A nanobody against a Lactococcus helix-turn-helix protein

The target was a helix-turn-helix domain-containing protein from Lactococcus, or possibly one domain of it: MKKTKLQIMREKAGYDIGELADIVSPLIEKTVVKGLRFDQINALTIMYEFGHIKFNDDLLKVYAQALGCSVDELVEEE

The starting binder was a nanobody of 118 residues: EVQLVESGGGLVQPGGSLRLSCTASGMIFRIIAMGWYRQAPGNQRELAATILVSDLPIYADSVKGRFTISRDKNTVYLQMNSLKPEDTAVYYCHLFIITYSGPDVDYWGQGTQVTVSS

Co-folded model of the target and the binder:
Amino acid sequence: MKKTKLQIMREKAGYDIGELADIVSPLIEKTVVKGLRFDQINALTIMYEFGHIKFNDDLLKVYAQALGCSVDELVEEE
Amino acid sequence: EVQLVESGGGLVQPGGSLRLSCTASGMIFRIIAMGWYRQAPGNQRELAATILVSDLPIYADSVKGRFTISRDKNTVYLQMNSLKPEDTAVYYCHLFIITYSGPDVDYWGQGTQVTVSS
Repeated sequence: MKKTKLQIMREKAGYDIGELADIVSPLIEKTVVKGLRFDQINALTIMYEFGHIKFNDDLLKVYAQALGCSVDELVEEE
Repeated sequence: EVQLVESGGGLVQPGGSLRLSCTASGMIFRIIAMGWYRQAPGNQRELAATILVSDLPIYADSVKGRFTISRDKNTVYLQMNSLKPEDTAVYYCHLFIITYSGPDVDYWGQGTQVTVSS
């Protein structure tokens, strides 16, 4: 089973999924995707990590900022 | 063990509507998402719509404004309006859950054919 780029970068940063969701929560409020509860952000983070949904540009930037990495490091496939 | 029962597919003219439903049964601890992924011939399976927890819908760009996903307990519904020939595909119910020993088990339905043709 192949790890997503999000999982790799999350593990490099030393965060578990809940910690990442905590960092994402205030950042996401600055996007068009706002007003989410923590359980929704946690579920979203899990869905991205398992590759079940694709990032849009706004959220890709949010997760890159939260992880301290570049957007390019989170993009999966061609 | 978890089972998914899908219904509601069929043949419809362009501009028509269909409503898909999928009921999950069995031992389900906590649902992360329920939704629908679709696969047209020669294409990869792609998201149509999924609903996170019970109330956060996520749609593919190609269906926004035409499809509405909703969930009532262990049943997910997809209302498909203003159907186009490019919506023709097999629609697979998807259930993603947390087990209490760890994340995350996927279950997939057998698929239901949706055909939009004049």

The site comprised target helix residues D39, Q40, A43, L44, I46, M47 and F50, flanked by loop residues L36, R37, H52 and I53. Numbering runs sequentially along each chain and follows no antibody scheme. All structures and outcomes were computed, and none was measured by experiment.

In the starting model, binder I32 and A33 (CDR1), L52 (CDR2), and F96 and D104 (CDR3) covered the helix's nonpolar face. At one end, binder D55 and L56 of CDR2 met target L36, R37 and Q40. At the other, binder I58 of CDR2 touched target I53, while framework Y37 and CDR3 residues H94, F96 and D106 surrounded target H52. Each variant was made from, and compared with, the best design so far, called the template.

Incorporating V53P+I98Q left predicted affinity about the same, and the template was kept. In CDR2, V53 had only grazed the target, whereas proline rested against target A43 and made a backbone hydrogen bond to Q40. Position 98 in CDR3 had no lasting contact either way. Binder D55 lost its polar links and D104 left target F50, so gains and losses may have cancelled.

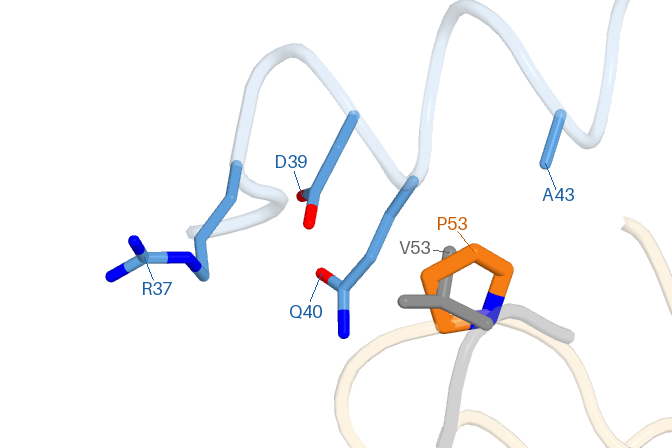
V53P is shown with the old side chain gray, the new one orange, and target R37, D39, Q40 and A43 blue. Here and below, any dashes link polar atoms that lie close in one sampled model; the description keeps to bonds found in a majority of the models.

I58V+F96P made for a worse binder in the prediction. Valine preserved the contact with target I53, but where the F96 ring had spanned target I46, M47, F50 and H52, proline reached only M47. Binder D106 also lost its hydrogen bond to target H52. Removal of the ring seemed the likelier cause.

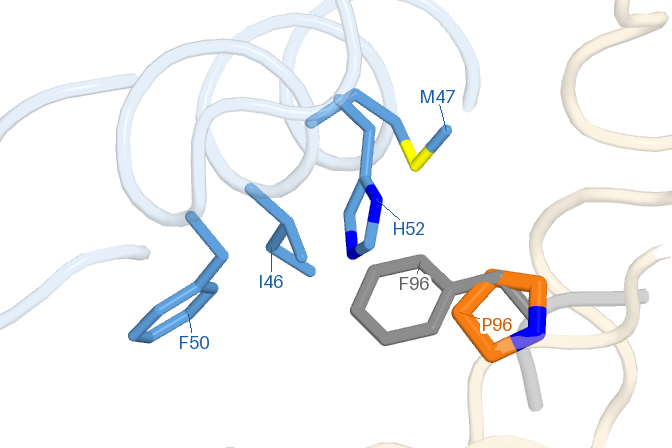
F96P is shown with target I46, M47, F50 and H52.

The I32H+D106N swaps severely compromised predicted affinity, and the variant could not be placed reliably on the target. I32 had lain against target A43, I46 and M47, a patch that may suit polar histidine poorly. Asparagine removed the charge from a hydrogen-bond partner of target H52, so either swap could have contributed.

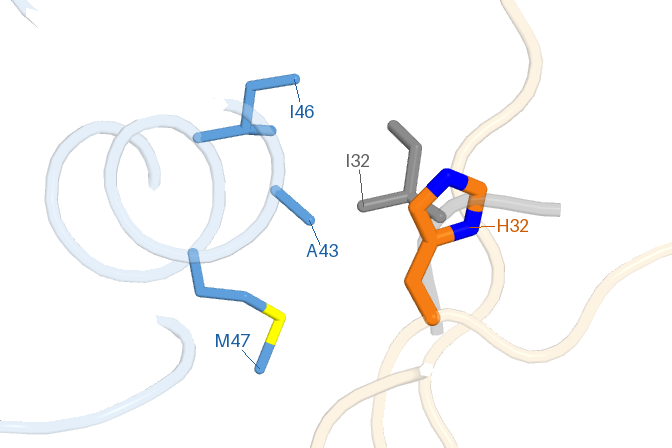
I32H is shown with target A43, I46 and M47.

Carrying L52Y+D104W, the modelled complex appeared far less stable than the template. L52 had nestled among target A43, L44 and M47, and D104 had leaned on target F50. Both replacements were bulkier and may have crowded the helix, but no trustworthy binding geometry emerged to show it.

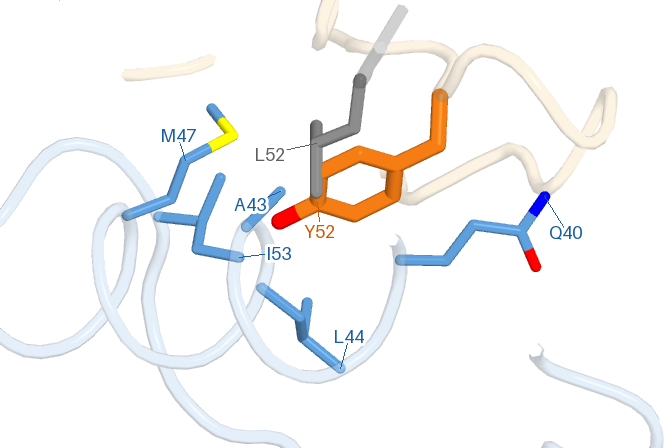
L52Y is shown with target Q40, A43, L44, M47 and I53.

L52H+D55N was predicted to be highly detrimental to binding, leaving the nanobody's position uncertain. Histidine brought polarity to the leucine's nonpolar seat, while neutral asparagine could not reproduce the salt bridge between binder D55 and target R37.

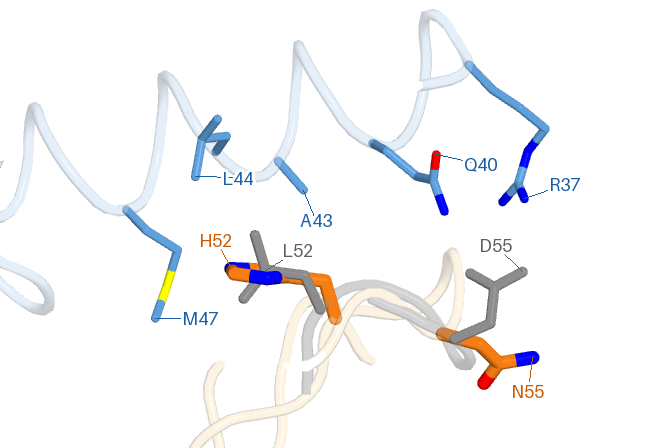
L52H+D55N is laid onto the template's pose, with target R37, Q40, A43, L44 and M47.

Versus the template, I32T+L52M was computed to be much the weaker binder, with no dependable arrangement on the target. Both original residues had touched target A43 and M47. Threonine is smaller and more polar than isoleucine, and methionine more flexible than leucine, which suggested that this patch was sensitive even to modest changes.

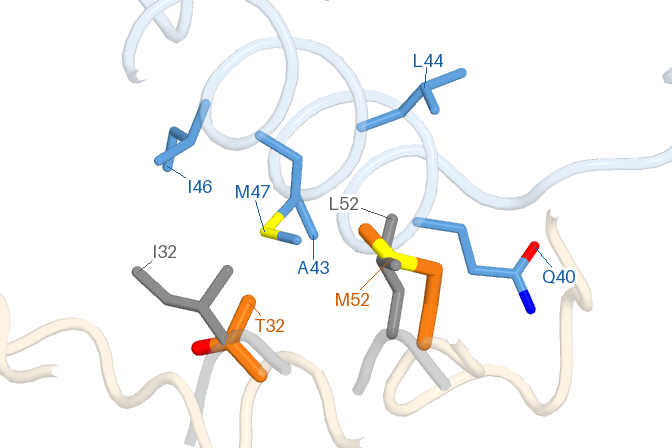
I32T+L52M is shown with target Q40, A43, L44, I46 and M47.

Incorporating A33G+F96P sharply reduced predicted affinity and gave no credible complex. Glycine removed the methyl group that had met target M47, and proline again removed the central aromatic ring. Both also alter backbone flexibility, so loop shape may have suffered along with packing.

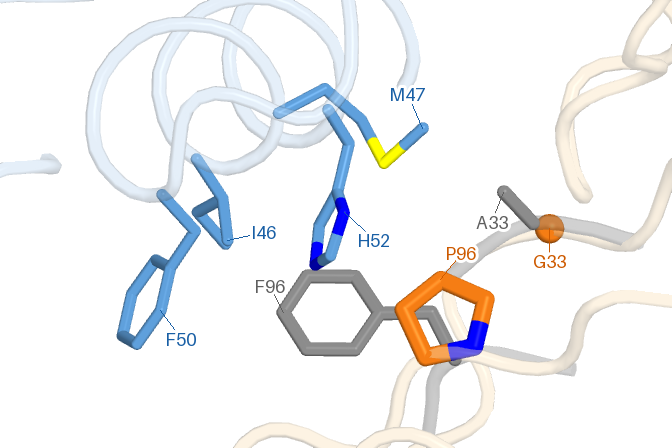
A33G+F96P is laid onto the template's pose, with target I46, M47, F50 and H52.

D55E+I58L made for a worse modelled binder. Leucine still touched target I53, but glutamate kept neither the salt bridge to target R37 nor the hydrogen bond to Q40. The same charge on a longer side chain apparently fitted less well, although a cost from the leucine could not be excluded.

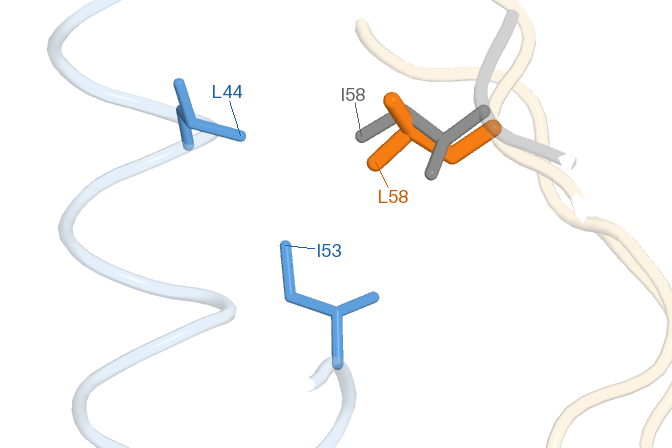
I58L is shown with target L44 and I53.

The D55I+I58K swaps greatly compromised computed affinity, and the binding mode was unresolved. A nonpolar residue replaced the partner of target R37, and a charged one replaced the partner of target I53, plausibly a mismatch at both places.

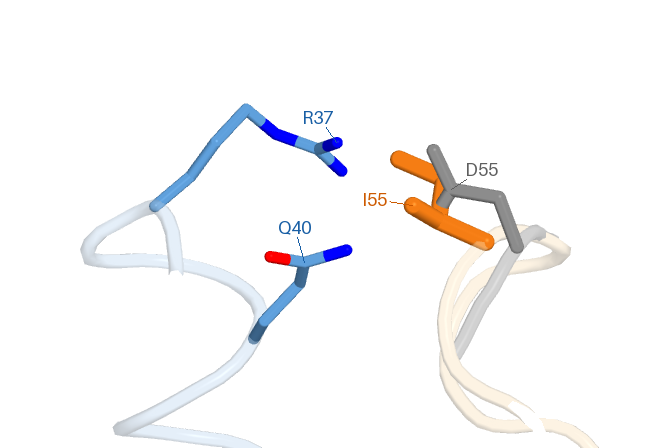
D55I is laid onto the template's pose, with target R37 and Q40.

With I32Y+F96Y, the predicted complex appeared far less stable, and its contacts could not be assigned. The original side chains had shared target I46 and M47. A larger residue at binder position 32 and a hydroxyl at each position may have been hard to bury on that nonpolar surface.

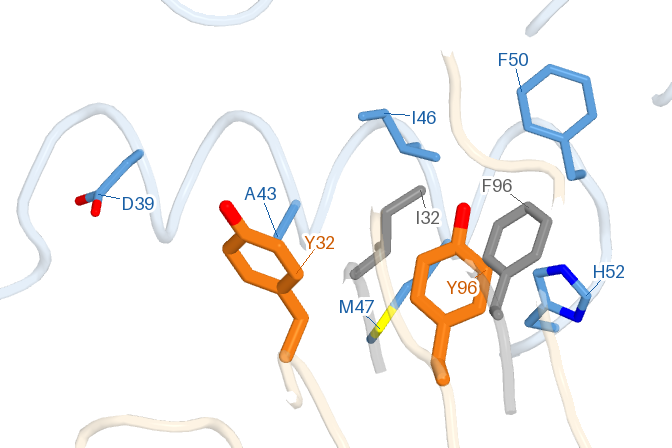
I32Y+F96Y is shown with target D39, A43, I46, M47, F50 and H52.

D55W+F96T was expected to be very detrimental to binding and yielded no reliable placement. Tryptophan gave up the charge that had paired with target R37, and threonine was probably too short to bridge target I46, M47, F50 and H52 as phenylalanine had.

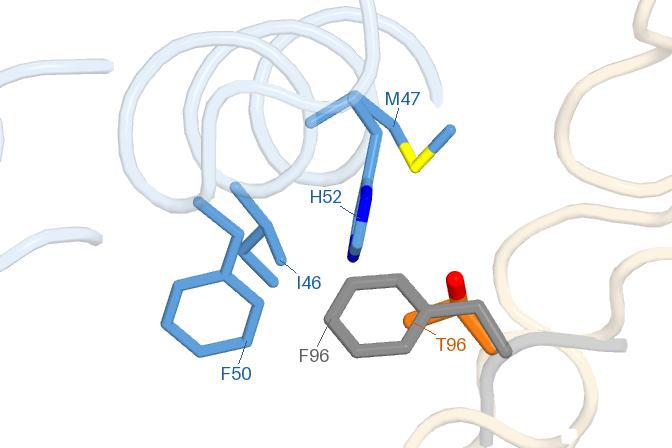
F96T is shown with target I46, M47, F50 and H52.

Versus the template, S54G+D104Y was predicted to be much the stronger binder. D104 had touched only target F50, whereas tyrosine covered I46 as well, replacing a charge with a ring suited to nonpolar neighbours. In CDR2, S54 had made no lasting contact, but glycine formed a backbone hydrogen bond to target Q40. These gains apparently outweighed the loss of binder D55's polar links and of I58's contact with target I53. This variant became the template.

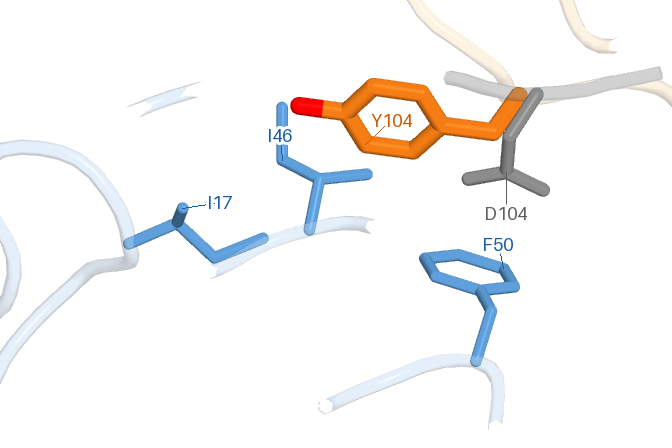
D104Y is shown with target I17, I46 and F50.

Incorporating I32M+D106E greatly reduced predicted affinity. Glutamate kept the hydrogen bond to target H52, but methionine lay against target N42 and A43 instead of A43 and I46. Despite some new contacts elsewhere, binder L52 lost target M47 and binder Y104 lost target F50, suggesting that the nonpolar core had been disturbed.

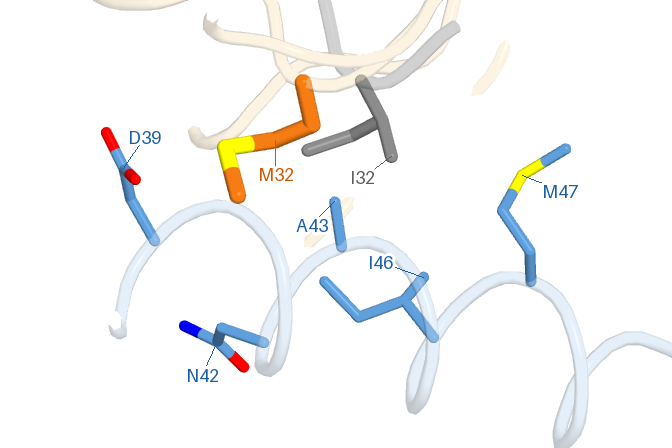
I32M is shown with target D39, N42, A43, I46 and M47.

G54S+Y104N made for a far worse binder in the calculation. Serine retained the backbone bond to target Q40 and added hydrogen bonds to R37 and D39, while asparagine touched target F50 but lost I46. Because position 54 gained contacts, the result pointed to the tyrosine ring as the more important feature, though neither swap was tried alone.

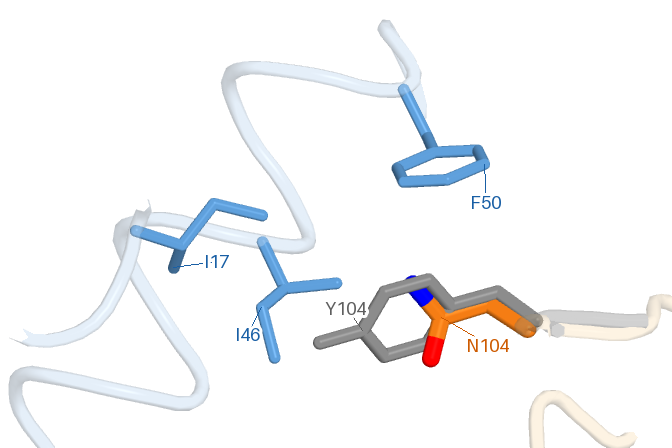
Y104N is shown with target I17, I46 and F50.

The I58V+I98Q swaps boosted predicted affinity, and both were carried into the new template. I58 had by now only brushed target L44 and I53, whereas valine settled against I53. Binder V53 also gained contact with target D39 and A43, perhaps because CDR2 sat more snugly. Position 98 still had no steady partner, so contacts did not explain any contribution from glutamine. Both swaps had appeared earlier in variants that brought no gain, but with different partners and on a different template.

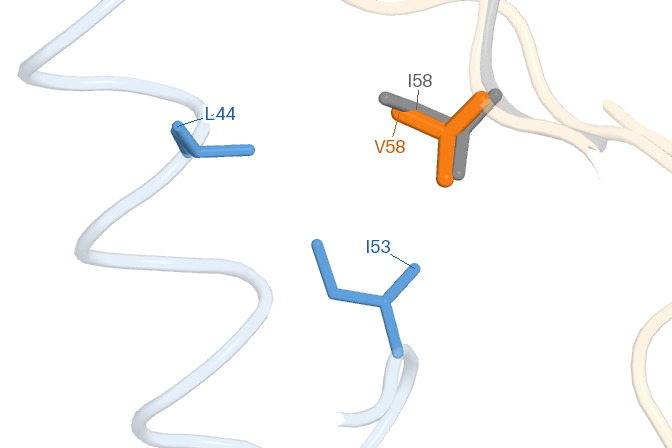
I58V is shown with target L44 and I53.

Carrying L52D+V53H, the modelled complex appeared far less stable than the template. Aspartate kept target A43 but lost L44 and M47, while histidine lost A43 and scarcely reached D39. Placing a charge against the nonpolar helix face was probably costly, and a new backbone bond from binder G54 to target R37 did not compensate.

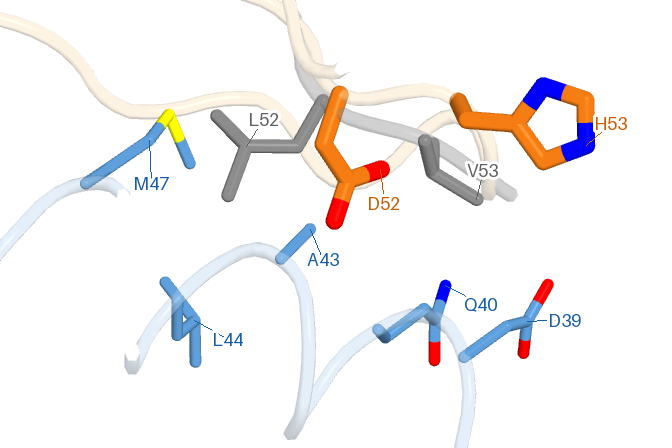
L52D+V53H is shown with target D39, Q40, A43, L44 and M47.

F96L+Y104F was predicted to be detrimental to binding. F104 kept the tyrosine's contacts with target I46 and F50, but L96 lost target F50 and only skimmed I46, M47 and H52. This suggested that position 96 needed the breadth of a ring as well as nonpolar character.

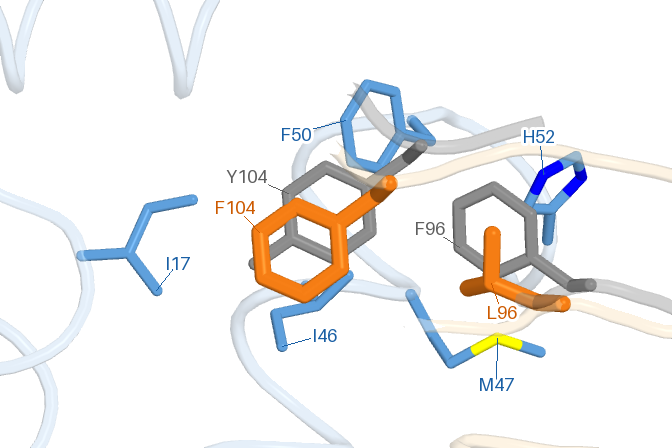
F96L+Y104F is shown with target I17, I46, M47, F50 and H52.

Versus the template, G54P+Y104L was expected to be much the weaker binder. Proline, which is rigid and lacks an amide hydrogen, lost the backbone bond to target Q40, and neighbouring binder V53 came away from target D39 and A43. Leucine held target F50 but not I46, so both ends of the interface may have loosened.

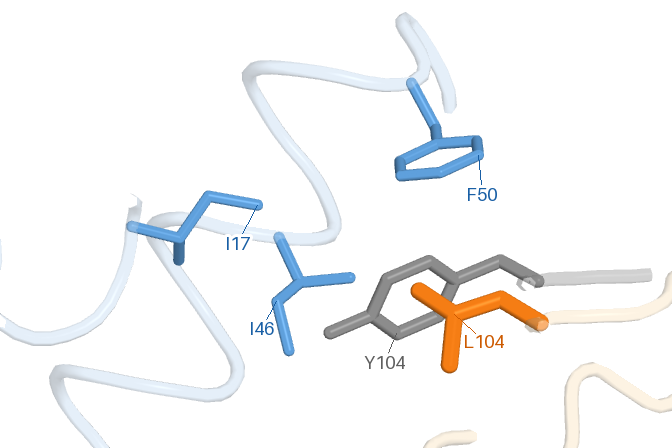
Y104L is shown with target I17, I46 and F50.

The best design overall carried S54G+I58V+I98Q+D104Y. Its interface was modelled with confidence, and it was predicted to bind far better than the starting nanobody.

Its sequence was: EVQLVESGGGLVQPGGSLRLSCTASGMIFRIIAMGWYRQAPGNQRELAATILVGDLPVYADSVKGRFTISRDKNTVYLQMNSLKPEDTAVYYCHLFIQTYSGPYVDYWGQGTQVTVSS

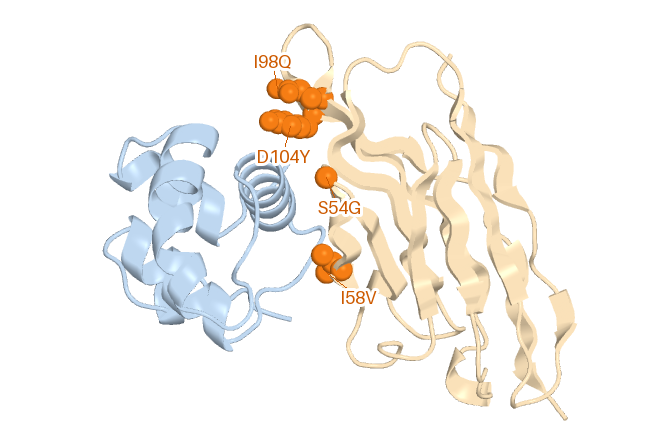
The final complex is shown with the target pale blue, the binder pale orange, and side chains that differ from the start as orange spheres.

The predictions favored close nonpolar cover of target A43, L44, I46, M47 and F50. On the binder, this meant branched aliphatic residues at 32 and 52, alanine at 33, phenylalanine at 96 and an aromatic ring, tyrosine in the best design, at 104. Around that core they favored binder G54, with its backbone bond to target Q40, and compact valines at 53 and 58. Binder Y37, H94 and D106 held target H52, and binder L56 covered target L36 and Q40, although of these binder residues only D106 was varied. The salt bridge to target R37 appeared dispensable.

The predictions disfavored polar, bulkier or more flexible residues at binder positions 32 and 52, every tested replacement of F96, proline at 54, lysine at 58 and loss of the ring at 104. Because swaps always came in pairs, each of these preferences remained an inference.